Fitting a nanobody to a strand and helix of a condensation domain

An exposed strand offers backbone groups that need hydrogen-bond partners, while a neighboring helix asks for both nonpolar packing and charge pairing. A nanobody had to reconcile these demands on the target, a condensation domain-containing protein from Gammaproteobacteria.

Target sequence: LTPVQHAYLTGRMPGQTLGGVGCHLYQEFEGHCLTASQLEQAITTLLQRHPMLHIAFRPDGQQVWLPQPYWNGVTVHDLRHNDAESRQAYLDALRQRLSHRLLRVEIGETFDFQLTLLPDNRHRLHVNIDLLIIDASSFTLFFDELNALLAGESLPAI

Starting nanobody: QVQLVESGGGSAQPGGSLRLSCAVSGSYYRINDMGWFRQAPGKQRELVARIDVASGSKNYADSVKGRFTISRDNGWNTVYLQSNSLKPEDSAVYYCNVEDEDSRAREVYNYWGQGTQVTVSS

A model of the two together, with the target as the first chain:
């Protein structure tokens, strides 16, 4: 797995907040040879390490701990057999849809990972994370841990 | 496999209207998203309109807002694009696109029609 050469931060300030102004980050990464199974295993490890990923946010601003984080796995878009024009059009549309997506933080949906499969074993990873659970400066550290796990490395004990 | 049948393209004069249809048939899991894209000569294919099947939420390109309407027939897995107040800039090949989701595998498959030409005289 390698990060994309020019990953873009395309987040918006959606205005959805519980007790204030909030925003989320949308970012894309490109690479090759990543499978949904590998990604899900790494994310599952990170969920066990980071309690903030277990929190739902009530409309009144209270935080609720969920015994199990709200996460149903990685959504996979298989574009490997689409022609180049179709792939690019769909990826552009998907970026617009996901970058404007409002996460349902009231039920604990504070992050989302989607994986697009492309020809020649390439992929694009689509990440949404709400800033209620992670600030923008911490996002890079979170992704460094993800990359380490995908490279087969162990993370320091917490 | 998903099969898409597009219809309704053709020629129009400026200010005119056309209604595009795309019927979804064949073997599929669950159609979650339906939409229309278009491609003019020498340009990249772009989204025109989409509809989320579950919520009914609709999304339009800025260039067609207020002129085009996407809709879905509840009973027939058919998506329509009612294209009013047509302009020469709307001339393009229009493609139907659908998302077929295997919920158990969390995989989304993307299918495209062969396209239908819309020509608005200048």
């Amino acid at each position: 797995l390698t990060p994309v050469q020019h990953a873009y931060l395309t987040g918006r300030m959606p205005g959805q907040t519980l007790g204030g102004v909030g925003c989320h980050l949308y970012q894309e990464f490109e690479g090759h040879c990543l499978t949904a199974s590998q990604l899900e295993q790494a994310i599952t490890t990170l969920l066990q390490r980071h309690p903030m990923l277990h929190i739902a946010f009530r409309p009144d601003g209270q935080q609720v701990w969920l015994p199990q984080p709200y996460w149903n796995g990685v959504t996979v878009h298989d574009l490997r057999h689409n022609d180049a024009e179709s792939r690019q059009a769909y990826l552009d549309a998907l970026r617009q849809r996901l970058s404007h997506r409002l996460l349902r933080v009231e039920i604990g949906e504070t992050f989302d990972f989607q994986l697009t499969l492309l020809p020649d074993n390439r992929h694009r990873l689509h990440v949404n994370i709400d800033l209620l659970i992670i600030d923008a400066s911490s996002f890079t550290l979170f992704f460094d841990e993800l990359n380490a796990l995908l490279a087969g490395e162990s993370l320091p004990a917490i | 496999q998903v099969q898409l049948v597009e219809s309704g393209g053709g020629s129009a004069q400026p200010g005119g209207s056309l209604r595009l249809s795309c019927a979804v048939s064949g073997s599929y899991y669950r159609i979650n998203d339906m939409g229309w894209f278009r491609q003019a000569p020498g340009k990249q294919r772009e989204l025109v309109a989409r509809i989320d099947v579950a919520s009914g939420s609709k999304n339009y390109a800025d260039s067609v807002k207020g002129r085009f309407t996407i809709s879905r027939d509840n009973g027939w897995n058919t998506v329509y694009l009612q294209s009013n107040s047509l302009k020469p800039e709307d001339s393009a090949v229009y493609y139907c696109n659908v998302e077929d989701e295997d919920s158990r595998a969390r995989e989304v498959y993307n299918y495209w029609g062969q396209g239908t030409q819309v020509t608005v005289s200048s």

All structures and binding changes here were computed, not observed. Numbering is sequential along each chain and follows no antibody scheme.

Initially, the nanobody's third binding loop, CDR3, ran along the strand carrying target Val76 and Asp78, while its framework covered the helix around target Ala89 and Ala93. Each round mutated the best nanobody so far, called the incumbent.

1. Methionine in place of Arg106 gave a far looser predicted binder than the incumbent. This CDR3 arginine had rested against target Asn72 and Gly73, hydrogen-bonded to the Asn72 backbone, and paired its own backbone with target Val76. Methionine is long but has no charge or side-chain donor, which may explain the loss. The mutant could not be placed reliably on the target.

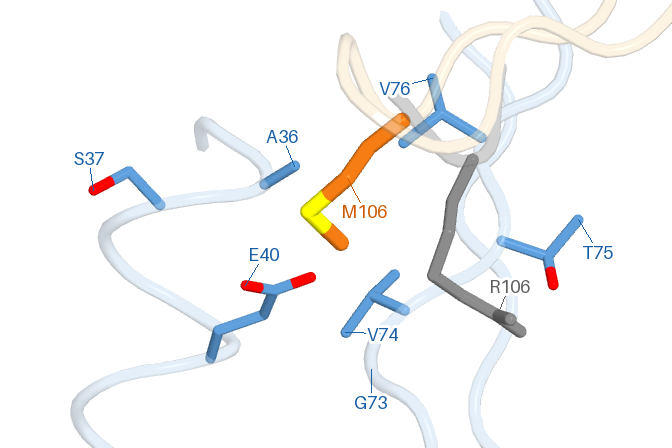
Methionine (orange) in place of Arg106 (gray), overlaid on the incumbent's pose, with target residues including Glu40, Gly73 and Val76 in blue. In every panel, a dashed line is a polar contact in that particular model; the discussion ignores those that don't recur across predictions.

2. Tyrosine in place of Glu99, with isoleucine in place of Val108, pushed predicted binding sharply downward. In CDR3, Glu99 had hydrogen-bonded to target Tyr90 and formed a salt bridge with target Arg97, while Val108 lay against target His77. Losing the acid was a plausible cause, but no dependable complex emerged, and this round could not separate the mutations.

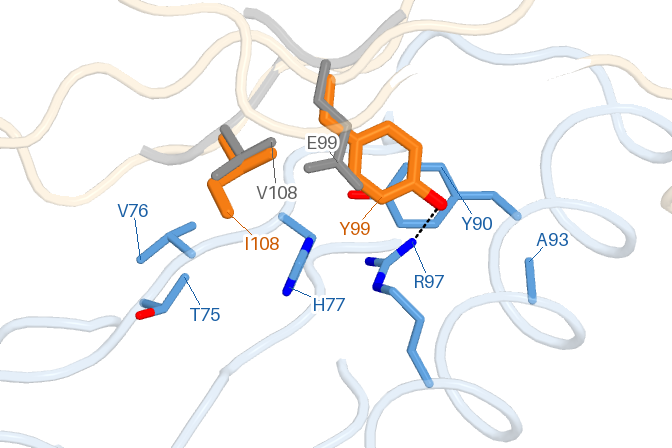
Tyrosine in place of Glu99 and isoleucine in place of Val108, with target His77, Tyr90 and Arg97.

3. Glutamine in place of Glu107 and phenylalanine in place of Tyr109 were evaluated together, and the prediction was neutral. Glutamine settled against target Val76, which glutamate had only grazed, and phenylalanine met target Asp78 as tyrosine had. The tyrosine hydroxyl therefore seemed dispensable, but neither CDR3 mutation was kept.

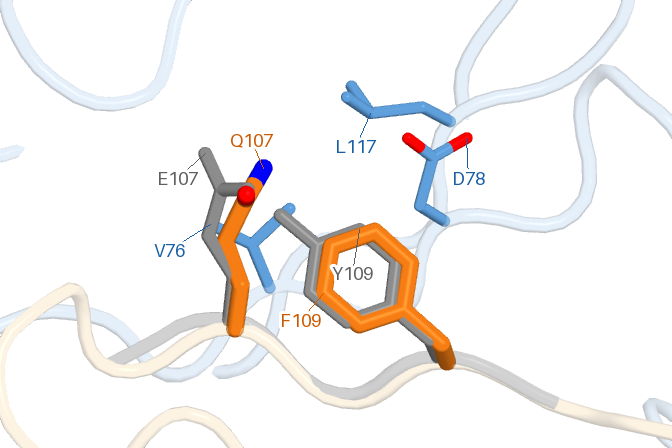
Glutamine in place of Glu107 and phenylalanine in place of Tyr109, with target Val76 and Asp78.

4. With aspartate in place of Tyr109, modelled binding fell far below the incumbent's. A ring that had leaned on target Asp78 became a short acid. Lost packing and charge repulsion were likely costs, although the new geometry was uncertain.

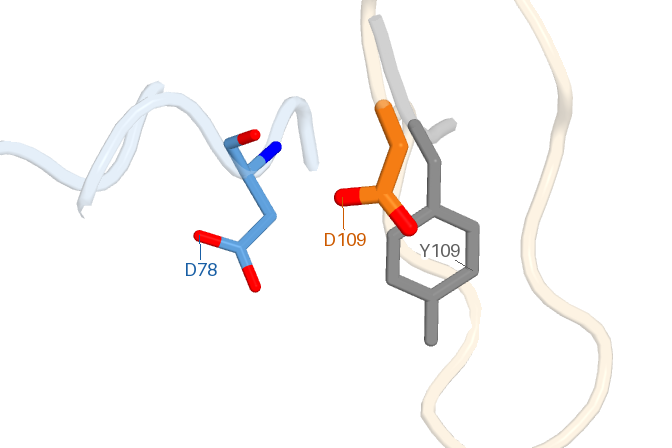
Aspartate in place of Tyr109, overlaid on the incumbent's pose beside target Asp78.

5. Lysine in place of Arg106, with leucine in place of Tyr109, produced a looser predicted binder. Lysine preserved the bonds to target Asn72 and Val76 and added one to Thr75, while leucine still touched target Asp78. Elsewhere, binder Trp112 gained a hydrogen bond to target Asn82, but binder Glu107 approached the like-charged Asp78. Neither mutation could be blamed individually.

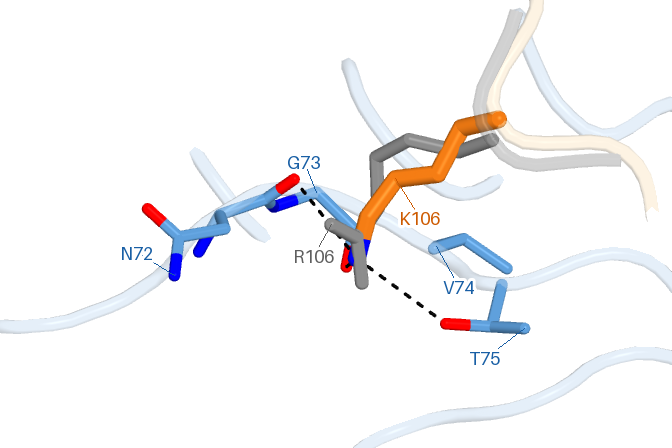
Lysine in place of Arg106, with target Asn72 through Thr75.

6. Serine in place of Arg106 drove expected binding steeply down and left no trustworthy bound structure. Serine can donate a hydrogen bond, but it probably lacked the reach to replace arginine at target Asn72 and Gly73.

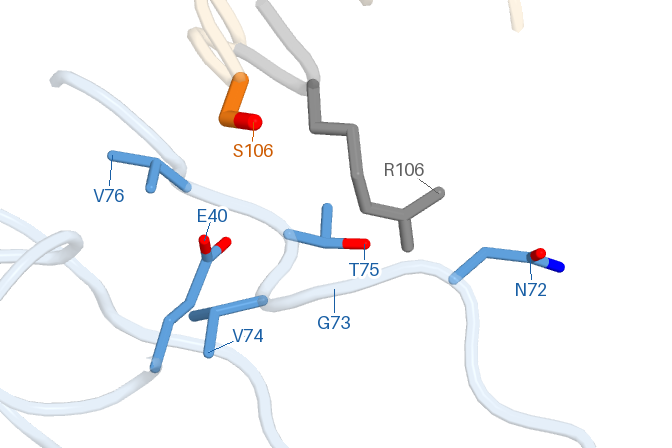
Serine in place of Arg106, overlaid on the incumbent's pose near target Asn72 through Val76.

7. For leucine in place of Asp33 and serine in place of Val108, the computed verdict was strongly unfavorable. The first removed a CDR1 salt-bridge partner of target Arg97, and the second removed nonpolar surface beside target His77. Either might have been responsible, and the model settled on no convincing arrangement.

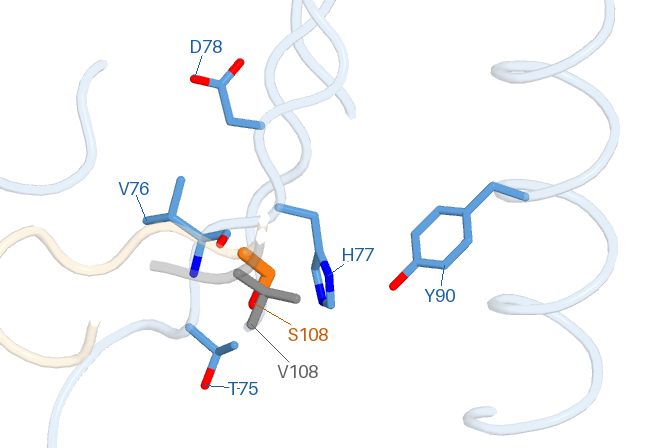
Serine in place of Val108, overlaid on the incumbent's pose near target His77 and Tyr90.

8. Lysine in place of Arg50 greatly underperformed the incumbent in predicted binding. This CDR2 arginine had lain against target Arg97 despite their shared charge. Flat guanidinium groups can stack in a way that lysine's amine cannot, so shape may have mattered, although no reliable mutant structure supported that inference.

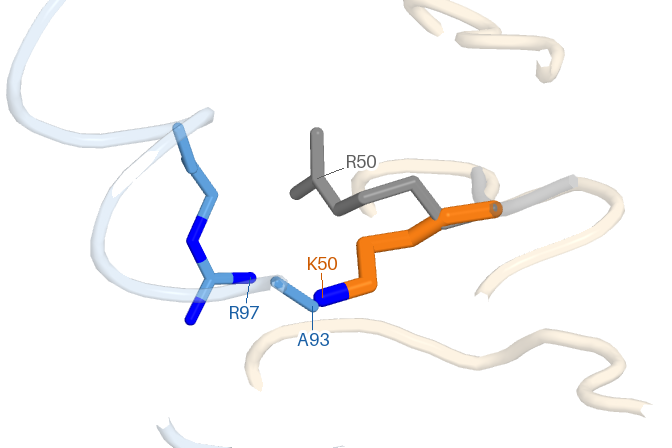
Lysine in place of Arg50, overlaid on the incumbent's pose near target Ala93 and Arg97.

9. Threonine in place of Arg106 yielded a much weaker predicted binder whose placement was unresolved. Branched side chains generally suit strand pairing, but this short, neutral one apparently could not replace arginine's contacts with the target loop at Asn72.

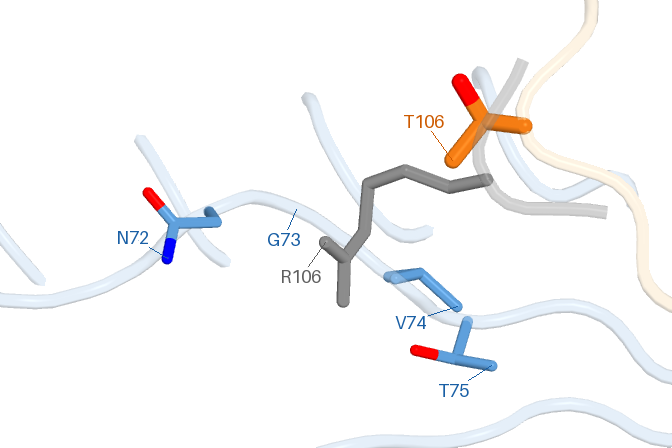
Threonine in place of Arg106, overlaid on the incumbent's pose near target Asn72 through Thr75.

10. Histidine in place of Arg106 sent computed binding far downward, with no credible docking. Histidine is shorter than arginine and mostly uncharged. Taken together, the replacements suggested that the site beside target Asn72 favored length and positive charge in combination.

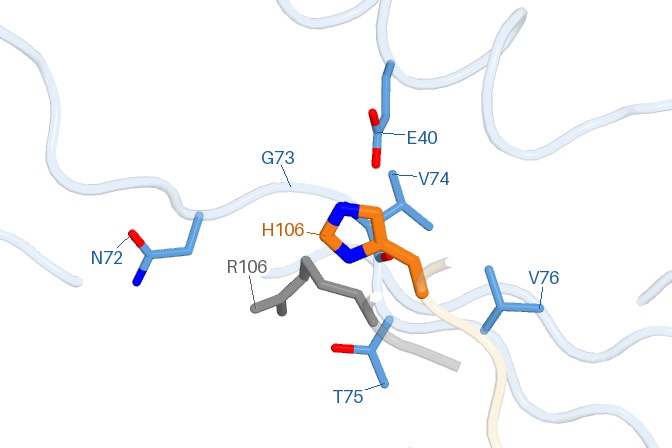
Histidine in place of Arg106, overlaid on the incumbent's pose near target Glu40 and Asn72 through Val76.

11. Serine in place of Val108 was evaluated alone, and the prediction was strongly unfavorable. Valine had touched target His77 while its backbone bonded to target Val76 and Asp78. Serine offers less nonpolar surface and favors strands less, so it may have loosened that pairing, though its contacts could not be established. This mutation was enough to cause a loss like that of round 7.

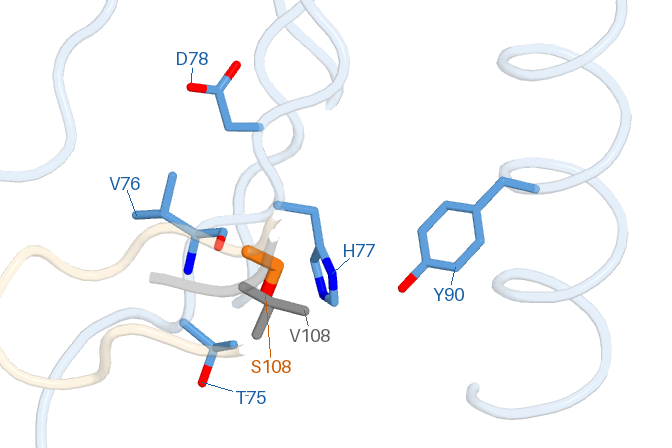
Serine in place of Val108, overlaid on the incumbent's pose along target Thr75 through Asp78.

12. Isoleucine in place of Val108 outperformed the incumbent in modelled binding and was carried forward. It retained the backbone pairing and the contact with target His77 and also reached target Thr75, suggesting that the larger branched side chain filled the space better. Binder Glu107 now rested on target Val76, and binder Asn110 gained a backbone hydrogen bond with target Asn82. In hindsight, tyrosine in place of Glu99 was the likely liability in round 2.

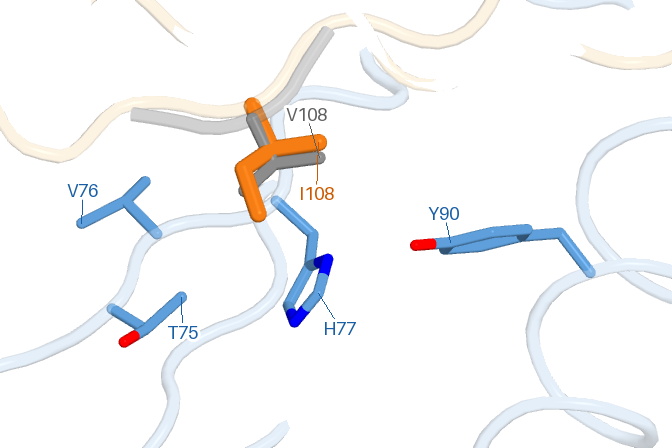
Isoleucine in place of Val108, with target Thr75, Val76, His77 and Tyr90.

13. Phenylalanine in place of Tyr28, with valine in place of Asn110, made a tighter predicted binder, which became the incumbent. Position 28 in CDR1 had no persistent target contact before or after. In CDR3, valine kept asparagine's contacts with target Leu79, Tyr90 and Asn82, and may have suited the leucine and aromatic ring better. Binder Arg106 lost a hydrogen bond to target Thr75 but gained a salt bridge to target Glu40, while binder Glu107 met target Asp78 and bridged to target Arg80. Neither mutation was tested alone, so credit remained unassigned.

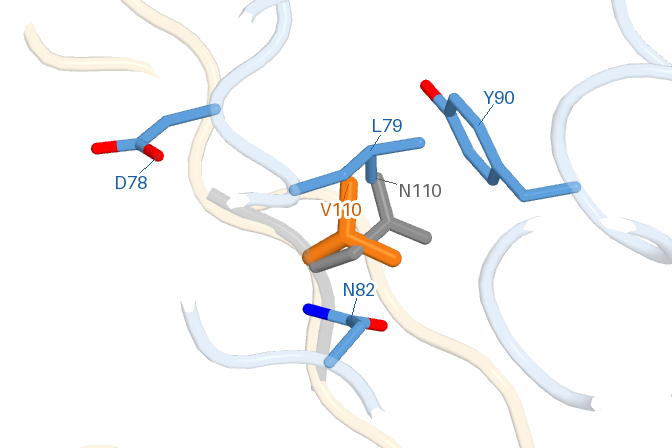
Valine in place of Asn110, with target Leu79, Asn82 and Tyr90.

14. Threonine in place of Glu107 moved predicted binding upward and was retained. Glutamate had touched target Val76 and paired with target Arg80, but it also pressed against the target's negative Asp78. Threonine kept only the Val76 contact, and binder Arg106 lost its bridge to target Glu40. Relief of repulsion and threonine's preference for strands may have outweighed the lost salt bridges.

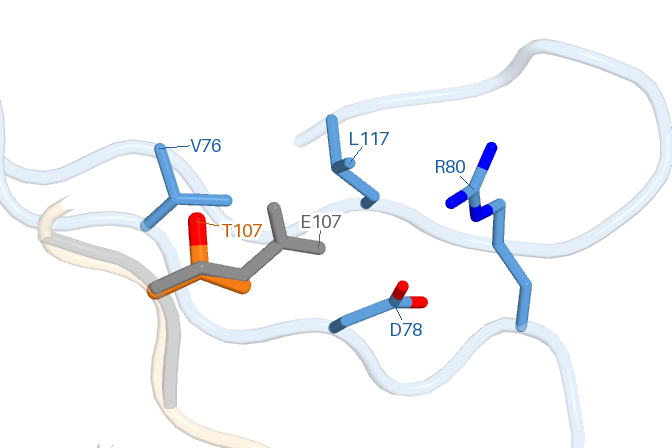
Threonine in place of Glu107, with target Val76, Asp78 and Arg80.

15. For glycine in place of Asp33, the computed verdict was neutral, and the incumbent stayed. The salt bridge from this position to target Arg97 disappeared, as did the hydrogen bond between binder Glu99 and target Tyr90. The contacts did not explain why these losses were tolerated.

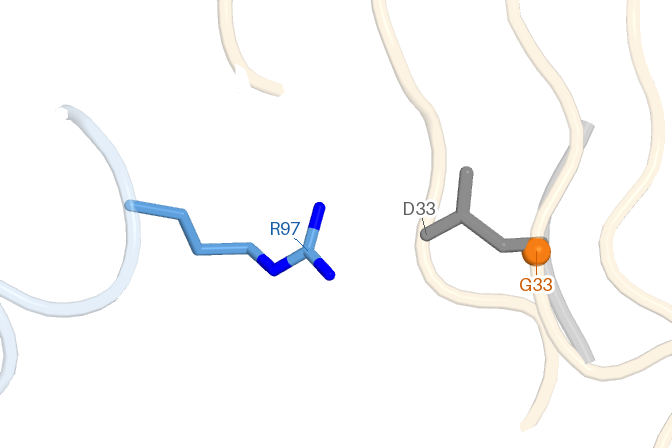
Glycine in place of Asp33, with target Arg97.

The best design came from round 14 and was predicted to bind far better than the starting nanobody. It carried Phe28, Thr107, Ile108 and Val110.

Final nanobody: QVQLVESGGGSAQPGGSLRLSCAVSGSFYRINDMGWFRQAPGKQRELVARIDVASGSKNYADSVKGRFTISRDNGWNTVYLQSNSLKPEDSAVYYCNVEDEDSRARTIYVYWGQGTQVTVSS

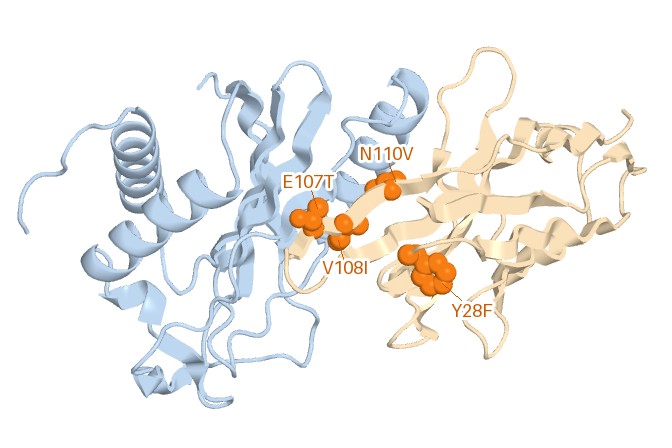
The final complex, with the target pale blue, the nanobody pale orange and its mutated side chains as orange spheres.

Along the target strand, the predictions favored a CDR3 whose backbone paired with target Val76 and Asp78. Its preferred side chains were a long, positive arginine at 106, a neutral, branched threonine at 107 and a nonpolar, branched isoleucine at 108. Either aromatic ring tested appeared acceptable at 109, while valine at 110 was supported only together with Phe28.

On the helix, the favored designs kept binder Glu99 and Arg50 against target Arg97, whereas binder Asp33 appeared dispensable. Framework Phe37, Gln39, Arg45, Leu47 and Trp112 also contacted this helix but were never varied. The predictions argued against short or neutral residues at binder position 106, serine at 108, lysine at 50, probably tyrosine at 99, and acids close to target Asp78.